Nanobody design against Acinetobacter 5-carboxymethyl-2-hydroxymuconate isomerase

The nanobody covers a mostly helical surface of 5-carboxymethyl-2-hydroxymuconate isomerase from Acinetobacter. Several alanines, a phenylalanine and a proline offer nonpolar surface there, interspersed with glutamines, aspartates and lysines.

Target sequence: MPQMIVEYSDNIRNLQKQQLLLDLNQALFATGLVDYPKNIKSRIRENHDFLIGFGEDAQAYIHVHIYILTGRNAAEKKQIADALSDALTAFKAYQAKDVEIQLCVELTEMPLQDYRKVSIRF

Starting nanobody sequence: EVQLVESGGGLVRAGGSLRLSCAASLRSSSLNIPIMGWFRQDPGKEREFVAAIVMSNGITSYPDSVKGRFTISKDNARNAVYLQMNNLKPEDTAVYYCAVLVYDSAVRDYYMYWGQGTQVTVSS

A model of the two together, with the target as the first chain:
């Protein structure tokens, strides 16, 4: 752990998915709050069926949900959320025109005793 | 596999400035440096994150304690980073350690390398 789930609305075109995931993972590791880069697992999903507000104007989103284990204080969690928000805001490798894009970061904690990870080599 | 050269510390009055440098020499073509930065530590205290930079795209990170006063920059050709420390305070007094994340493609794994440390002392 950490885990990241990125979701975006499909009215954002040609989004460079691997580049966004790399930028977010590197920004997270660069906080100094993650011990090992391979613990960061991120994925991205395109949403075809979405609605923002009442659907009256052109709206889009890119939403980052970061899951971390408990044990960090409020300042450390703020640093993580801010680092991801800054990286998301700086990322421009997509096409969108005449649309407002909401860039969101959401942080959730989970207890260590509820987490299991085993590494297997083939 | 990696040699680090640190420089730039010293004694300065409060409100002054210092610039730290860290350069990495890679011994093998299998090595790559995605992230470089600094931590600092006073004796008997936990090591504190200070600054980091993503070498490929220049994204930086700082804790609130130094944001706006410290600036990290890079020189990819030299595998080097620089920390400009402005408006220094007595609380910034610490040993500053260069920290380098290295990926080794021959073993497909990451390693952290730490410098020997550079003393920074800020007098009131």
């Amino acid at each position: 752990m950490p885990q990241m789930i990125v979701e975006y609305s499909d009215n954002i075109r040609n989004l460079q998915k691997q580049q966004l995931l790399l930028d977010l993972n590197q920004a997270l590791f660069a906080t100094g709050l993650v011990d090992y880069p391979k613990n960061i697992k991120s994925r991205i999903r395109e949403n075809h069926d979405f609605l923002i507000g009442f659907g009256e104007d052109a709206q889009a989103y890119i939403h980052v949900h970061i899951y971390i284990l408990t044990g960090r204080n409020a300042a450390e969690k703020k640093q993580i959320a801010d680092a991801l928000s800054d990286a998301l805001t700086a990322f421009k490798a997509y096409q969108a025109k005449d649309v407002e894009i909401q860039l969101c970061v959401e942080l959730t904690e989970m207890p260590l005793q509820d987490y299991r990870k085993v590494s297997i080599r083939f | 596999e990696v040699q680090l050269v640190e420089s730039g510390g010293g004694l300065v009055r409060a409100g002054g400035s210092l610039r730290l440098s860290c350069a990495a020499s890679l011994r093998s073509s299998s090595l790559n440096i995605p992230i470089m930065g600094w931590f600092r530590q006073d004796p008997g205290k936990e090591r504190e994150f200070v600054a980091a930079i993503v070498m490929s795209n220049g994204i930086t990170s700082y804790p609130d304690s130094v944001k706006g006063r410290f600036t990290i920059s890079k020189d990819n050709a030299r595998n080097a980073v620089y920390l400009q420390m402005n408006n220094l305070k007595p609380e910034d007094t610490a040993v500053y350690y260069c920290a380098v994340l290295v990926y080794d493609s021959a073993v497909r794994d990451y390693y952290m390398y730490w410098g020997q440390g550079t003393q920074v002392t800020v007098s009131s």

Residues are numbered sequentially along each chain, without an antibody numbering scheme. All structures and outcomes here are computed predictions, and none has been checked by experiment.

In the starting complex, binder I35, F49, A52, V54, L101 and M112 gather around target Q26, F29 and A30. The CDR3 loop uses R108, D109 and Y110 to hold target Y36, P37 and K38. Binder N57 hydrogen-bonds to target D23, and binder D64 forms a salt bridge with target K78. Each variant is made from and compared with the baseline, meaning the best design so far.

1. M55W and S61Y are introduced together in CDR2, and the modelled interface improves. Position 55 has no persistent target contact with either side chain. At 61, serine only grazes the target, whereas tyrosine packs against target A27, A30 and A83, plausibly because these small alanines leave room for a broad ring. Binder F39 takes over from F49 against target G32, binder P63 meets target Q79, and binder I59 leaves target A87. Binder D64 also comes near the like-charged target D82. This comparison cannot separate the two replacements, and both enter the baseline.

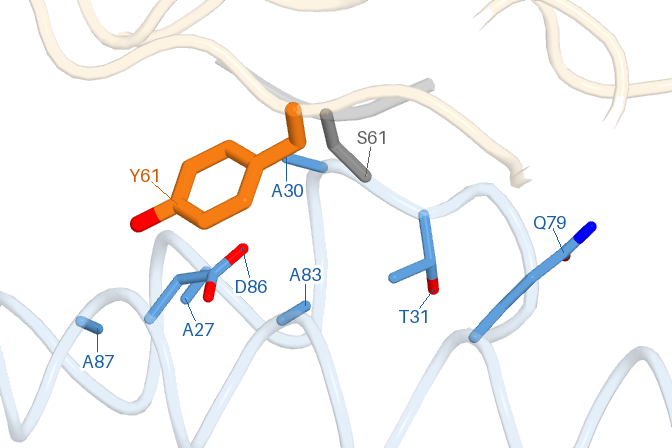
S61Y near target A27, A30 and A83, with the old side chain gray, the new one orange and target residues blue. These views use one predicted model apiece and draw its polar contacts as dashes; only those that persist from model to model count as bonds in the text.

2. D109W, in CDR3, is expected to reduce affinity greatly. The aspartate lies against target Y36, hydrogen-bonds to it and forms a salt bridge with target K38. With tryptophan, no reliable bound arrangement emerges, so new contacts cannot be read. Lost charge and added bulk are both possible causes. The baseline keeps D109.

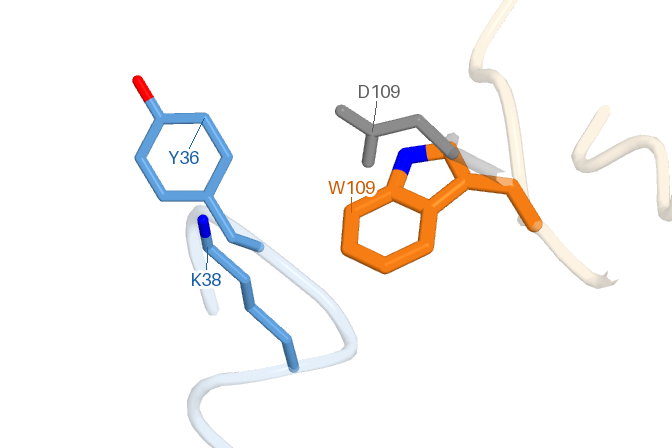
D109W beside target Y36 and K38.

3. For S56E in CDR2, the predicted effect is strongly negative. Serine only brushes target Q26, yet the glutamate variant cannot be placed with confidence. A longer, charged side chain may be hard to accommodate, but so faint a contact does not explain so large a change. S56 stays.

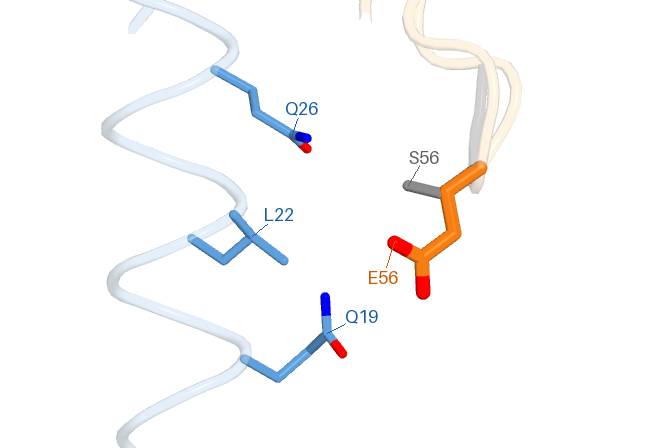
S56E near target Q19, L22 and Q26.

4. With I59L in CDR2 and Y110N in CDR3, the modelled interface deteriorates. Leucine rests on target A87 and A90, where isoleucine only skims A90. Asparagine keeps the tyrosine's contact with target P37 but loses K38. Also lost are the hydrogen bonds from binder N57 to target D23 and from the binder R108 backbone to target K38, along with binder P63's contact with target Q79. Removing the ring may outweigh the leucine's added packing, although neither replacement is tested alone. Both are discarded.

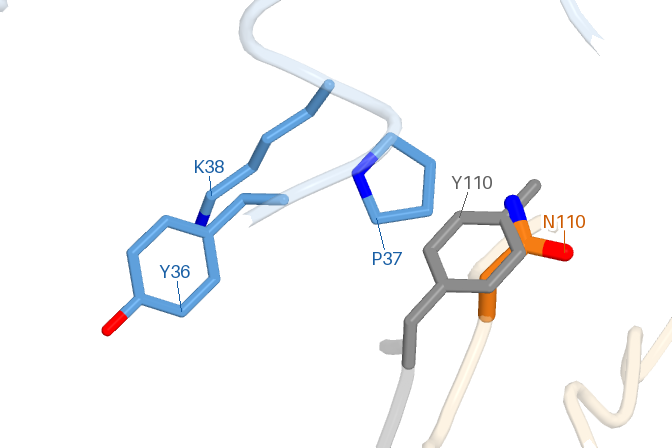
Y110N beside target Y36, P37 and K38.

5. Y61S restores the original serine and is expected to reduce affinity. Of the three target alanines under the ring, serine packs only against A30. Binder F49 regains target G32 and meets Q79, displacing binder F39 and P63 as their partners. Binder S56 gains a hydrogen bond to target Q26, and binder D64 is no longer close to target D82, but these changes evidently do not compensate. Because W55 is unchanged, this variant isolates a benefit from Y61, which is retained.

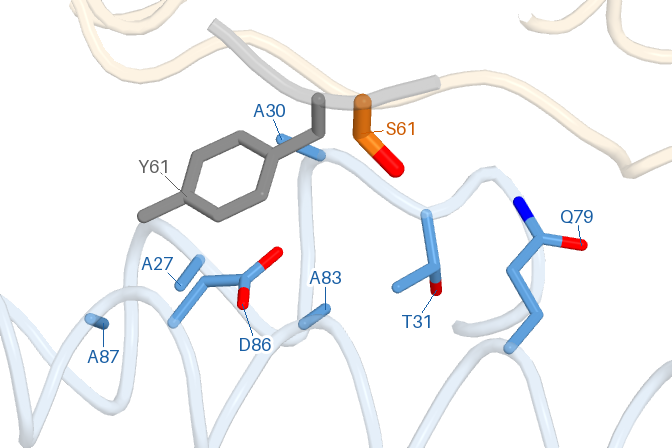
Y61S near target A27, A30 and A83.

6. N32D, in CDR1, has a positive predicted effect. Neither asparagine nor aspartate touches the target consistently, so the contacts offer no explanation. An influence on loop shape or longer-range electrostatics is conceivable. D32 joins the baseline.

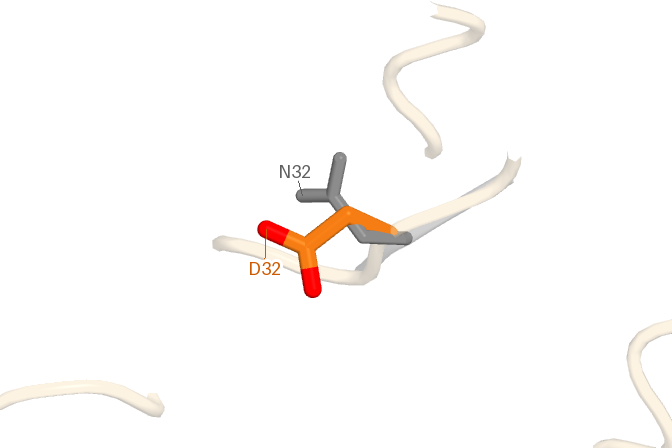
N32D, with no target residue close enough to be drawn.

7. A106S adds a hydroxyl group in CDR3, and the modelled interface deteriorates sharply. Alanine has no lasting target contact, yet the serine variant has no dependable binding geometry. The contacts leave this unexplained, though the loop's conformation may be sensitive here. A106 remains.

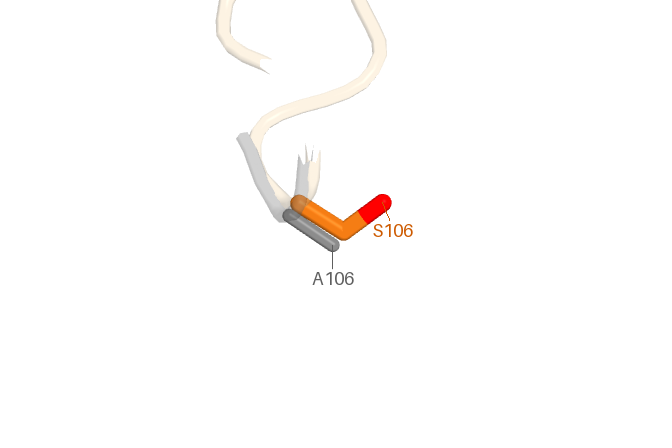
A106S, with no target residue near enough to appear.

8. Y110I is expected to reduce affinity substantially. Tyrosine lies across target P37 and K38, while the isoleucine variant's placement is uncertain. A flat ring can cover both a proline and the hydrocarbon stem of a lysine, so shape and reach probably matter beyond hydrophobicity. This agrees with the loss of the K38 contact in variant 4. The baseline retains Y110.

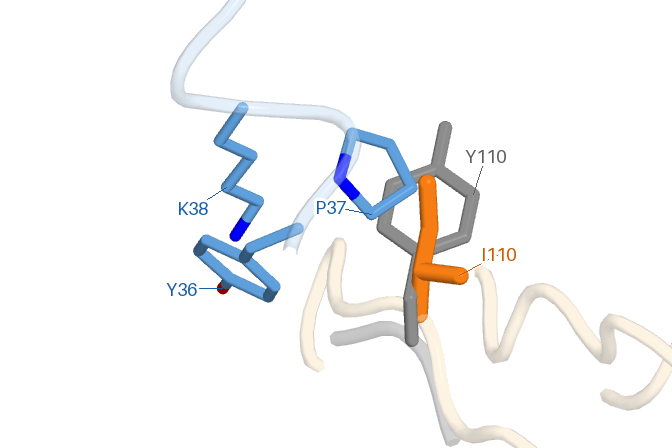
Y110I beside target Y36, P37 and K38.

9. The replacement D109S has a strongly negative predicted effect. The aspartate's links to target Y36 and K38 give way to a complex too uncertain to interpret. Serine can form hydrogen bonds, but it is shorter and uncharged. Since a small residue also fares badly, bulk alone cannot account for this position's sensitivity. The baseline is unchanged.

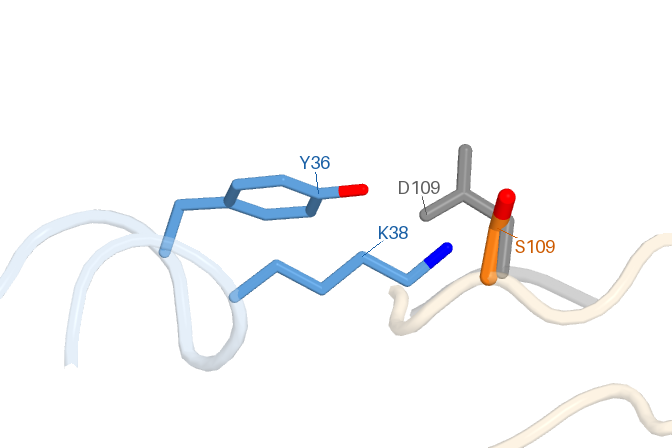
D109S beside target Y36 and K38.

10. With I35S in CDR1, the modelled interface deteriorates severely. Isoleucine sits against target Q26, F29 and A30, and the serine variant yields no trustworthy bound structure. A small polar side chain presumably leaves this largely nonpolar patch poorly filled. I35 is kept.

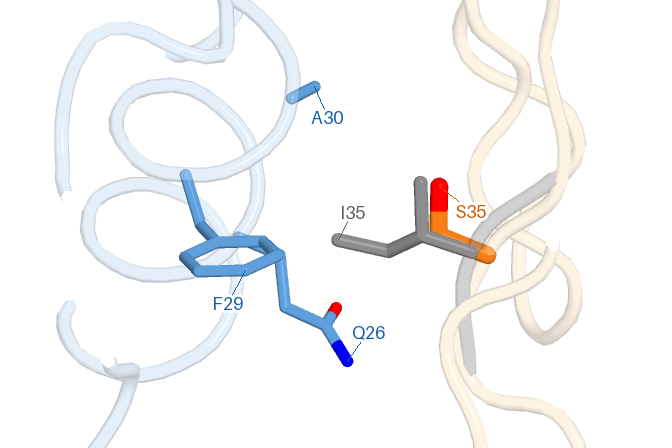
I35S near target Q26, F29 and A30.

11. N57F in CDR2 and L101F in CDR3 are together expected to reduce affinity greatly. In the baseline, N57 hydrogen-bonds to target D23, and L101 fits against target F29 and P37. The variant's contacts cannot be assigned reliably. Phenylalanine cannot supply that side-chain hydrogen bond at 57 and may crowd the interface at 101, but either replacement could be responsible. Neither is carried forward.

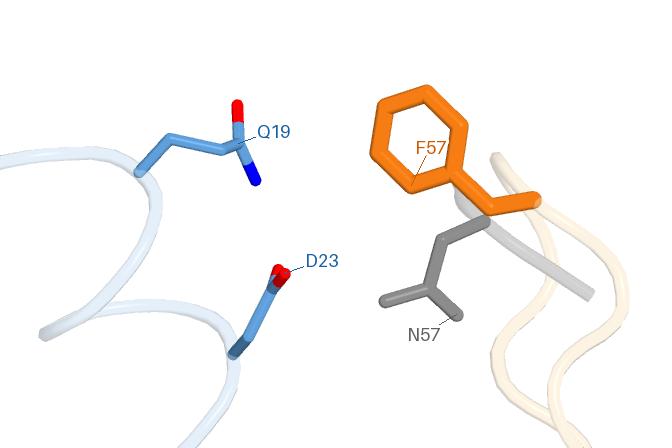
N57F near target Q19 and D23.

12. When I35N in CDR1 accompanies M112R in CDR3, the predicted effect is strongly negative. Both original side chains touch target F29, and I35 also meets target Q26 and A30. No convincing complex is obtained for the variant. Polar and charged groups probably suit the phenyl ring poorly, in line with variant 10, although the arginine's share is unknown. The baseline stands.

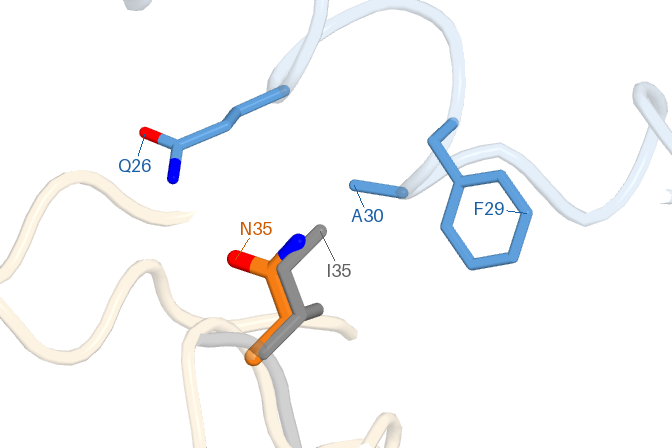
I35N near target Q26, F29 and A30.

13. P34L in CDR1 is paired with Y110D in CDR3, and the modelled interface deteriorates markedly. Proline makes only glancing contact with target Q26, while tyrosine covers target P37 and K38. Where the variant would sit is unclear. Loss of the ring fits the other results at 110, but removing proline could also loosen CDR1. Both replacements are dropped.

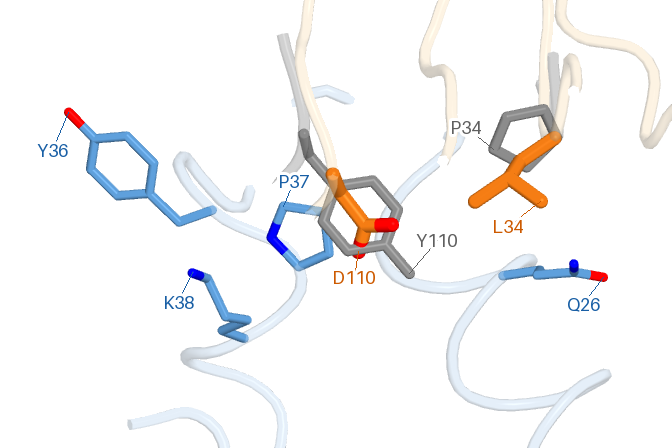
Y110D and P34L with target Q26, Y36, P37 and K38.

14. D109N is expected to reduce affinity by a large margin. Asparagine nearly matches aspartate in size and can still form hydrogen bonds, yet the variant has no well-defined position on the target. Tryptophan, serine and asparagine all lack the negative charge, which suggests that the salt bridge to target K38, perhaps with a charge-strengthened hydrogen bond to target Y36, is what matters. D109 stays.

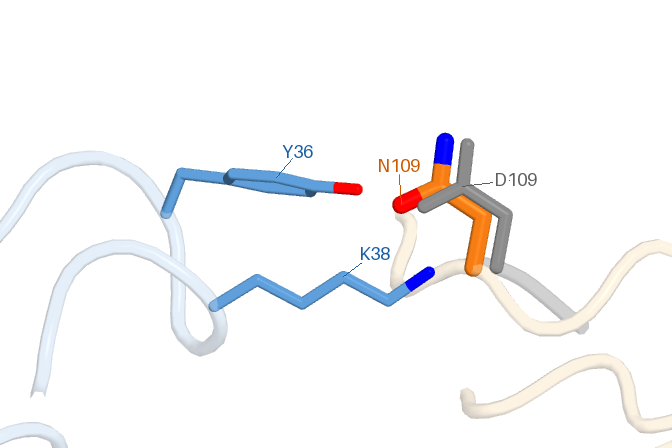
D109N beside target Y36 and K38.

15. I59M, in CDR2, is expected to enhance affinity. In the current baseline, isoleucine rests against target A90. Methionine preserves that contact and adds target D86. Its longer, flexible side chain probably follows the helix surface more easily than a branched one. M59 enters the baseline.

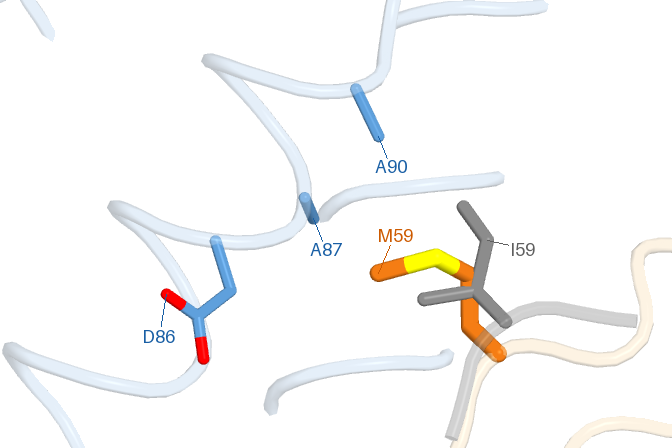
I59M near target D86, A87 and A90.

The best design overall carries N32D, M55W, I59M and S61Y. Its interface is modelled with confidence and is predicted to be far better than the starting one.

Final nanobody sequence: EVQLVESGGGLVRAGGSLRLSCAASLRSSSLDIPIMGWFRQDPGKEREFVAAIVWSNGMTYYPDSVKGRFTISKDNARNAVYLQMNNLKPEDTAVYYCAVLVYDSAVRDYYMYWGQGTQVTVSS

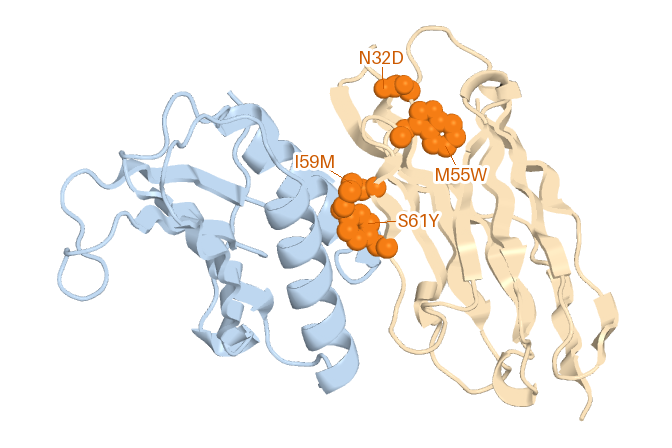
The final complex, with the target pale blue, the binder pale orange and the side chains that differ from the start as orange spheres.

For this target, the predictions favor a nonpolar center, with binder I35, L101 and M112 around target F29, and binder F49 and A52 against target A30. They favor an aromatic ring at binder position 61 over the target's alanines, and a long, flexible hydrophobic residue at 59. In CDR3, they favor aspartate at 109 and tyrosine at 110 to engage target Y36, P37 and K38. Binder D32 is preferred for reasons the contacts do not reveal, while W55 has no separately demonstrated benefit.

The predictions argue against removing the binder's charge at 109, giving up the rings at 61 or 110, or placing a polar residue at 35. They also disfavor phenylalanines at 57 and 101 together, glutamate at 56 and serine at 106. Those last two cases show that a position with little or no target contact is not necessarily free to change.